# Tuning a minibinder against a Vibrio DUF1488 protein

Our target was a DUF1488 family protein from Vibrio: MEVDAWDFSESEFWYKQNLDALMFDAEYDGDRYTFAIPVGVINDHFGTDDSKEDAFDNYQENIGDFQDMAARFASDVESDDETPHYFIGSDDFSDYF

We began with this minibinder of 86 residues: MSKEEELEELKKEILDIIDDIIPKLPELAFLIRKAIKQAAEESSEKDKAIVLYESAIPIEEKHLEIVEKFQELYEKIIEFFEVALQ

Predicted complex (target, then binder):
Amino acid sequence: MEVDAWDFSESEFWYKQNLDALMFDAEYDGDRYTFAIPVGVINDHFGTDDSKEDAFDNYQENIGDFQDMAARFASDVESDDETPHYFIGSDDFSDYF
Amino acid sequence: MSKEEELEELKKEILDIIDDIIPKLPELAFLIRKAIKQAAEESSEKDKAIVLYESAIPIEEKHLEIVEKFQELYEKIIEFFEVALQ
Repeated sequence: MEVDAWDFSESEFWYKQNLDALMFDAEYDGDRYTFAIPVGVINDHFGTDDSKEDAFDNYQENIGDFQDMAARFASDVESDDETPHYFIGSDDFSDYF
Repeated sequence: MSKEEELEELKKEILDIIDDIIPKLPELAFLIRKAIKQAAEESSEKDKAIVLYESAIPIEEKHLEIVEKFQELYEKIIEFFEVALQ
């Protein structure tokens, strides 16, 4: 996948309770893909308390960096067939953010 | 199972149904945008109509999924209140 071909212009985000993760979507080559980042991973990076509210604030305040990370991660990693197509754990977040 | 345990299980089931509903709206919005974009790429009105007609199938399927999940949610909420009022 080419990093510059990702389209985040209609991206939405939400909480997935059974993963305790922030979810968001993007489009590539006319298809929709979803990304998951555990709330704890986000909050550990930014040094905030472990809450979904803090993770959402961190995401929204830095949304361009999250979208750039997602595109670069997806260029190196194959998507899963089902949602979440990309799961960005602690090591991946550190490597790509 | 105690009343308190039964209510806790029902709460978990309700939250799981909500968890399933939330991502379906962005997915439906995507299917609609994709259909419009693909139809716009066709040069003839006949071909535009074919694209839109065929695209209606996955859109209707997603819509029915959403309707069914909302019905499931409603039934589970009623079950929760029935137990709570015993």

The site spanned target strands carrying Trp14, Lys16, Glu27, Asp31 and Arg32, along with Gln17 and Asn18 in a helix and Glu10 in a loop. The binder laid its first helix across this mix of aromatic, polar and charged groups.

Every structure and outcome here was computed rather than measured, so experiments might tell a different story. Each trial was built on, and compared with, the best design up to that point, which I'll call the incumbent.

## 1. Positions 26 and 33

The first trial put histidine in place of Pro26 and lysine in place of Arg33, both on the binder's first helix. The proline had rested on target Trp14, while the arginine lay against target Glu10 and formed a salt bridge with target Glu27.

From what the model said, the pair likely diminished binding, and the starting design stayed. The variant could not be placed reliably on the target, and because the changes came together, we can't assign the loss to either.

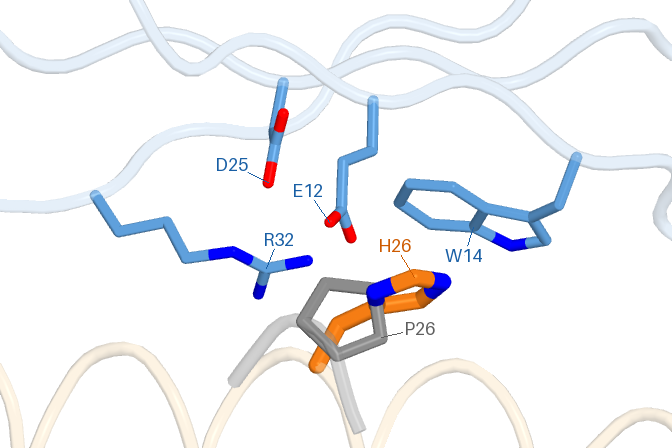
Histidine (orange) in place of binder Pro26 (gray), with target Glu12, Trp14, Asp25 and Arg32 in blue. These views use one predicted model apiece and draw its polar contacts as dashes; the discussion ignores those that don't recur across predictions.

## 2. Arginine at position 30

Let's talk about arginine in place of Phe30, a binder residue on the same helix whose ring lay against target Glu27, Asp31 and Arg32. It hurt predicted binding and was dropped.

No dependable bound structure emerged. A positive charge might look attractive beside acidic residues, but target Arg32 was there too, and the patch may have suited a flat, uncharged ring better.

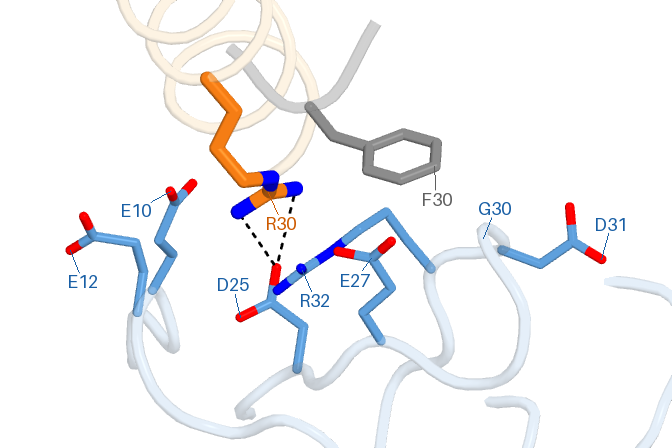
Arginine in place of binder Phe30, with target residues including Glu27, Asp31 and Arg32.

## 3. Lysine at position 9

Next came lysine in place of Glu9, which sat early in the binder's first helix and made no lasting contact with the target. Predicted affinity showed no real departure from the incumbent, so the change was not adopted. The lysine did not engage the target either, which probably explains why reversing the charge mattered so little.

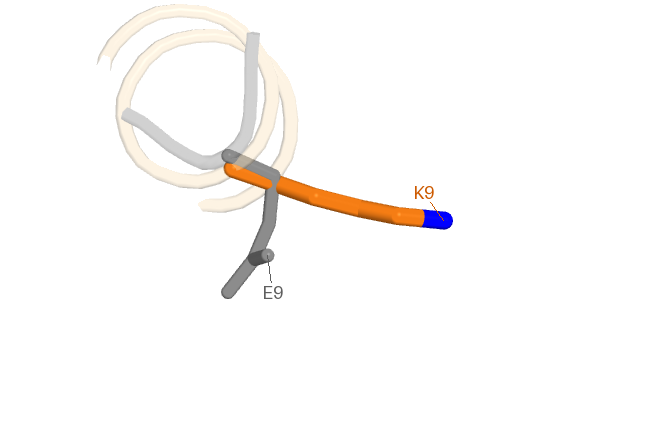
Lysine in place of binder Glu9, with no target residue near enough to draw.

## 4. Asparagine at position 22

This trial put asparagine in place of Ile22, a first-helix binder residue that leaned on target Trp14. According to the model, the change likely enhanced binding, and the variant became the incumbent.

The asparagine still touched the tryptophan and added a hydrogen bond to the backbone of target Tyr15. An amide can pair with exposed backbone in a way a hydrocarbon cannot, and that was the likely advantage.

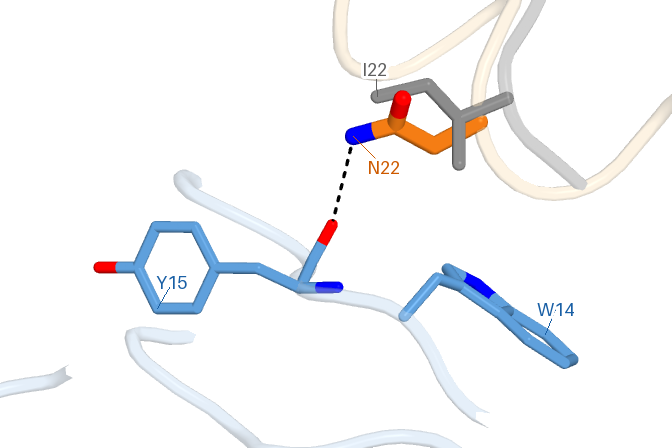
Asparagine in place of binder Ile22, with target Trp14 and Tyr15.

## 5. Leucine at position 22

Now consider leucine in place of Asn22, the binder residue that had just reached target Trp14 and the Tyr15 backbone. It weakened modelled binding, so asparagine stayed.

Leucine only grazed those target residues, and the hydrogen bond was gone. With both leucine and isoleucine behind asparagine, a polar group seemed more useful here than hydrophobic bulk.

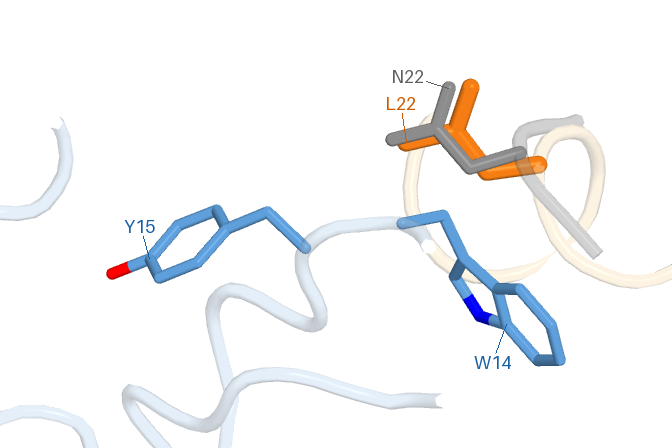
Leucine in place of binder Asn22, with target Trp14 and Tyr15.

## 6. Threonine at position 19

One helical turn earlier, the binder received threonine in place of Asp19. The aspartate had nestled against target Lys16 and Gln17, hydrogen bonding to the backbone of target Gln17 and Asn18 and to the Asn18 side chain.

The affinity forecast was a steep decline from the incumbent, which was retained. The model found no convincing placement for the variant. Threonine's lone hydroxyl probably could not reproduce the network that the carboxylate had supported.

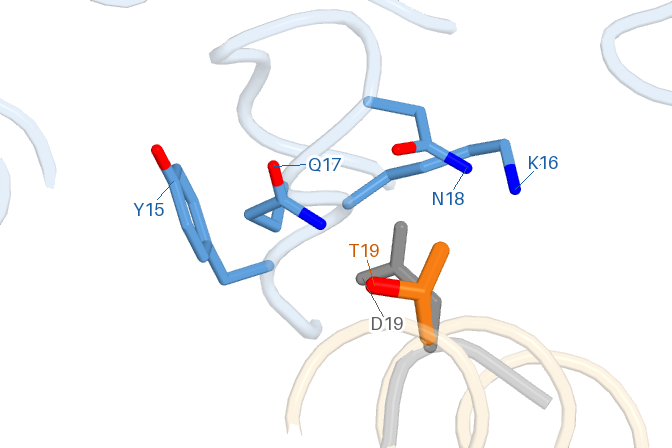
Threonine in place of binder Asp19, laid onto the earlier design's pose, with target Tyr15, Lys16, Gln17 and Asn18.

## 7. Tryptophan at position 30

Here the change was tryptophan in place of Phe30, the binder's ring over target Glu27, Asp31 and Arg32. From what the model said, it likely reduced binding, and it was set aside.

Tryptophan kept those neighbors and hydrogen bonded to target Glu27. Elsewhere, binder Asp19 gained packing against target Asn18, but binder Asn22 lost its contact with target Trp14. The larger ring may have shifted the helix at a cost the new bond did not repay.

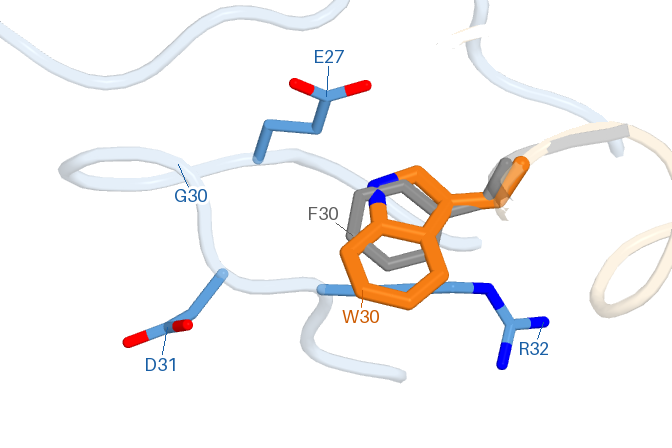
Tryptophan in place of binder Phe30, with target Glu27, Gly30, Asp31 and Arg32.

## 8. Glutamine at position 19

Let's turn to glutamine in place of Asp19, the binder residue that touched target Lys16 and hydrogen bonded with target Gln17 and Asn18. It hurt predicted binding badly and was discarded.

The bound arrangement was too uncertain to read. Glutamine forms hydrogen bonds readily, but it is longer and neutral. Taken with threonine, it suggested that this spot depended on aspartate's charge, its reach, or both.

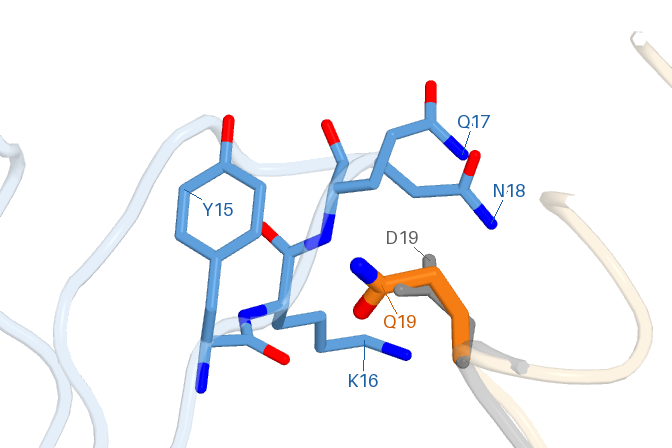
Glutamine in place of binder Asp19, laid onto the earlier design's pose, with target Tyr15, Lys16, Gln17 and Asn18.

## 9. Positions 9 and 37

This trial combined lysine in place of Glu9 with arginine in place of Lys37. Neither original residue, both on the binder's first helix, had consistently touched the target. Computed affinity improved over the incumbent, and both changes were carried forward.

Binder Lys9 still had no regular partner, but binder Arg37 formed a salt bridge with target Glu27. Since Lys9 alone had made little difference earlier, the arginine probably brought the gain, its longer side chain and broad charged tip holding an acid that lysine had not.

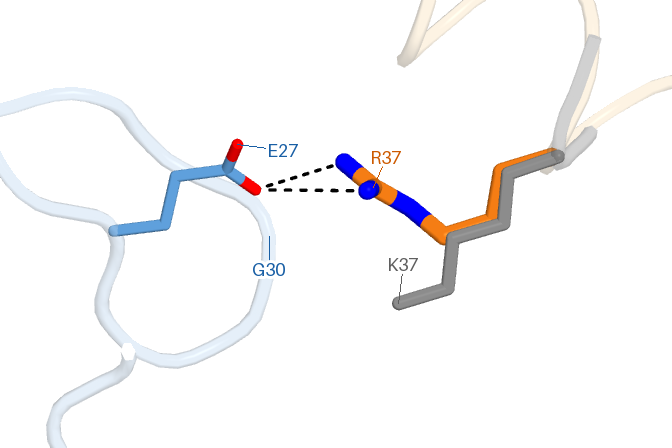
Arginine in place of binder Lys37, with target Glu27 and Gly30.

## 10. Glutamate at position 78

On the binder's second helix came glutamate in place of Ile78, a residue with no persistent target contact. By the model's account, this likely had little or no effect on binding, and isoleucine remained. The glutamate also stayed out of the interface, which fit that result.

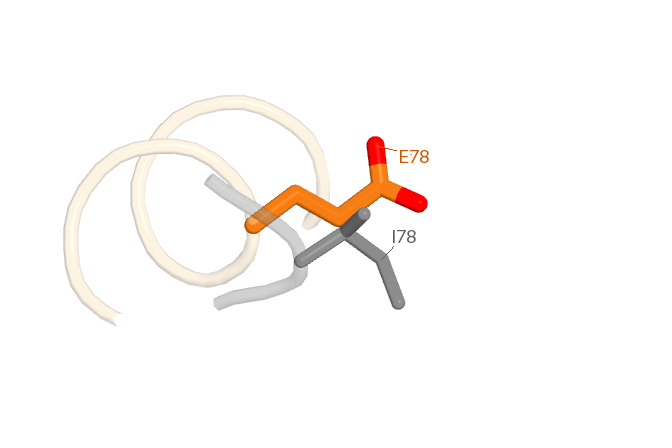
Glutamate in place of binder Ile78, with no target residue near enough to draw.

## 11. Tryptophan at position 30, revisited

Let's return to tryptophan in place of Phe30, now in a binder carrying Lys9 and Arg37. The phenylalanine still lay on target Glu27, Asp31 and Arg32. The change severely hurt predicted binding and was rejected.

Tryptophan touched the same target residues, this time without the hydrogen bond. Its bulk may have been awkward, but the contacts did not explain so large a loss.

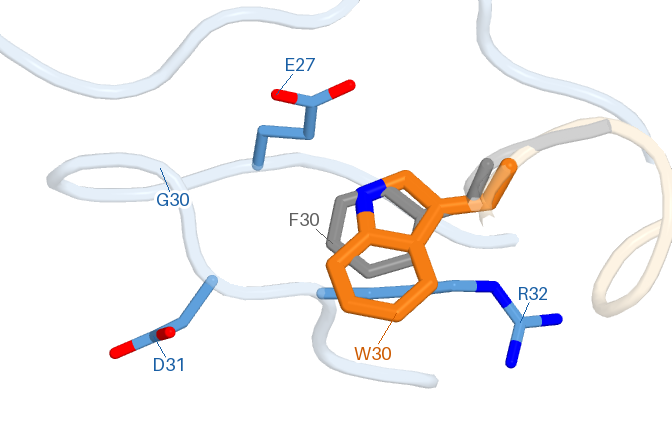
Tryptophan in place of binder Phe30, beside target Glu27, Gly30, Asp31 and Arg32.

## 12. Positions 30 and 58

The binder next took lysine in place of Phe30 and alanine in place of Pro58. The ring had covered target Glu27, Asp31 and Arg32, whereas the proline, in the second helix, had no stable target contact.

Expected affinity fell far below that of the incumbent, and neither change was kept. No trustworthy complex was obtained. Losing the ring was a plausible cause, though an effect of the alanine could not be excluded.

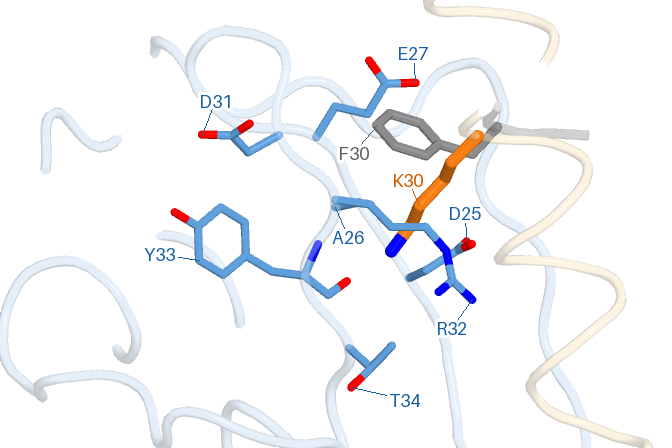
Lysine in place of binder Phe30, laid onto the earlier design's pose, with target residues including Glu27, Asp31 and Arg32.

## 13. Leucine at position 33

Then came leucine in place of Arg33, the binder residue that lay along target Glu10 and paired with the charge of target Glu27. From what the model said, binding likely dropped sharply, so arginine stayed.

The variant had no well-defined position on the target. Leucine is shorter and cannot form a salt bridge, so it presumably offered little to this acidic patch.

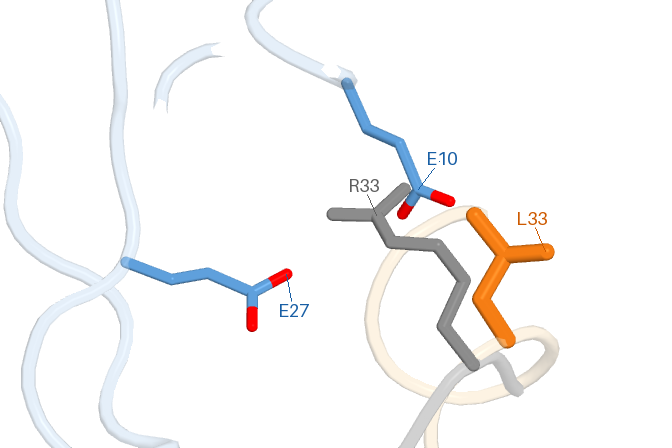
Leucine in place of binder Arg33, with target Glu10 and Glu27.

## 14. Aspartate at position 23

Let's talk about aspartate in place of Pro23, which sat in the binder's first helix against target Trp14. It helped predicted binding and gave us a new incumbent.

The aspartate hydrogen bonded to target Trp14 and formed a salt bridge with target Lys16, while binder Asn22 lost its bond to the target Tyr15 backbone. Tryptophan's ring NH and lysine's amine both suit a carboxylate, and those gains apparently outweighed the loss.

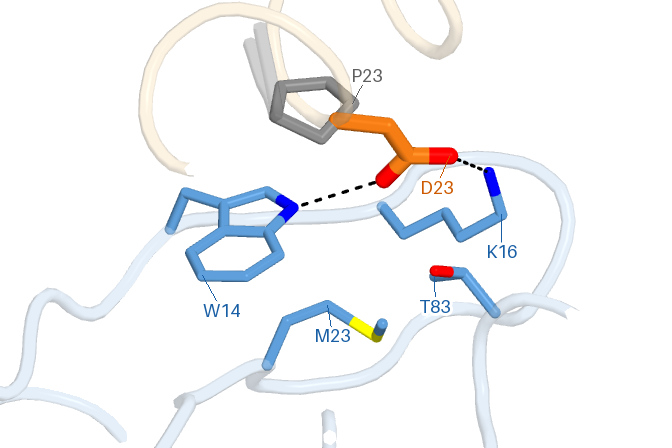
Aspartate in place of binder Pro23, with target Trp14, Lys16, Met23 and Thr83.

## 15. Threonine at position 30

This trial put threonine in place of Phe30, the binder's contact with target Glu27, Asp31 and Arg32. The verdict on predicted affinity was a decline, and the incumbent stood.

Threonine reached only target Arg32. Binder Arg33 switched its salt bridge from target Glu27 to Glu12, binder Lys34 hydrogen bonded to the target Gly30 backbone, and binder Arg37 gained a salt bridge with target Glu10. These new polar contacts seemingly could not make up for the lost ring and the original pairing.

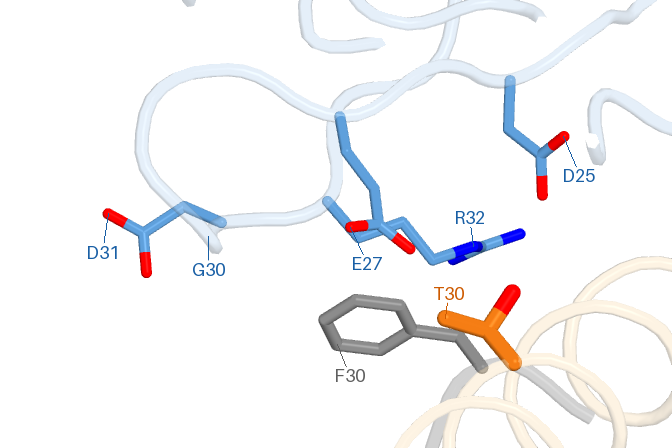
Threonine in place of binder Phe30, with target Asp25, Glu27, Gly30, Asp31 and Arg32.

## 16. Isoleucine at position 30

With isoleucine in place of Phe30, the binder again exchanged the ring that spanned target Glu27, Asp31 and Arg32. The model indicated that binding was likely much weaker, and phenylalanine was retained.

Isoleucine touched only target Glu27. The binder's own Glu27 settled against target Arg32, and binder Arg33 gave up target Glu27 for a salt bridge and a backbone hydrogen bond with target Glu10. Being hydrophobic appeared insufficient, perhaps because a branched chain cannot cover the patch as a flat ring does.

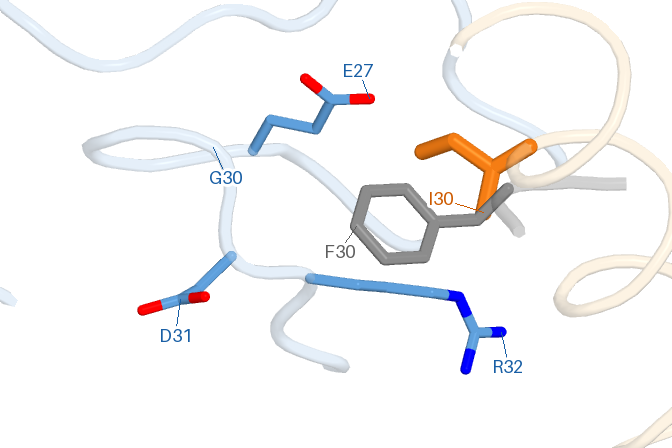
Isoleucine in place of binder Phe30, with target Glu27, Gly30, Asp31 and Arg32.

## What this target wanted

The best design came from trial 14. It carried Lys9, Asn22, Asp23 and Arg37, and was predicted to bind far better than the starting design, with a confidently modelled interface.

Here is its sequence: MSKEEELEKLKKEILDIIDDINDKLPELAFLIRKAIRQAAEESSEKDKAIVLYESAIPIEEKHLEIVEKFQELYEKIIEFFEVALQ

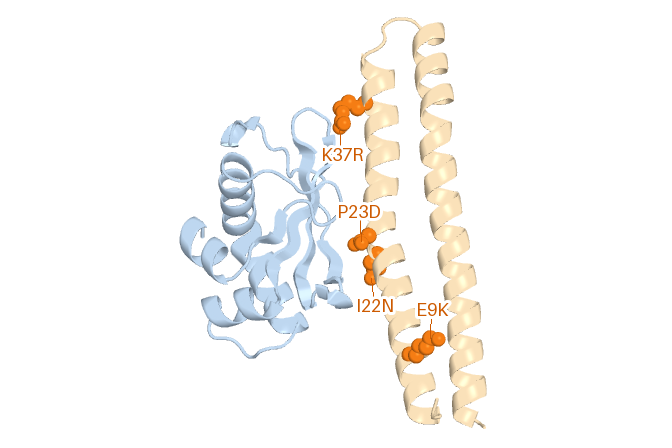
The whole final complex, with the target pale blue, the binder pale orange and the side chains that differ from the start as orange spheres.

The predictions favored a binder helix with acids toward one end of the site and arginines toward the other. Binder Asp19 supplied hydrogen bonds to target Gln17 and Asn18, and binder Asp23 engaged target Trp14 and Lys16. At the other end, binder Arg33 and Arg37 converged on target Glu27. Nonpolar contacts completed the interface: binder Leu15 against target Gln17, binder Pro26 against target Glu12 and Trp14, and binder Phe30 across target Glu27, Asp31 and Arg32. At binder position 22, asparagine was preferred to isoleucine or leucine, although its backbone hydrogen bond did not survive into the final design.

Single changes outside the interface, at binder positions 9 and 78, made little predicted difference. Within it, the predictions argued against trading the binder's Asp19 for a neutral polar residue or its Arg33 for leucine. They also argued against larger, smaller or positively charged substitutes at position 30, where nothing tried matched phenylalanine.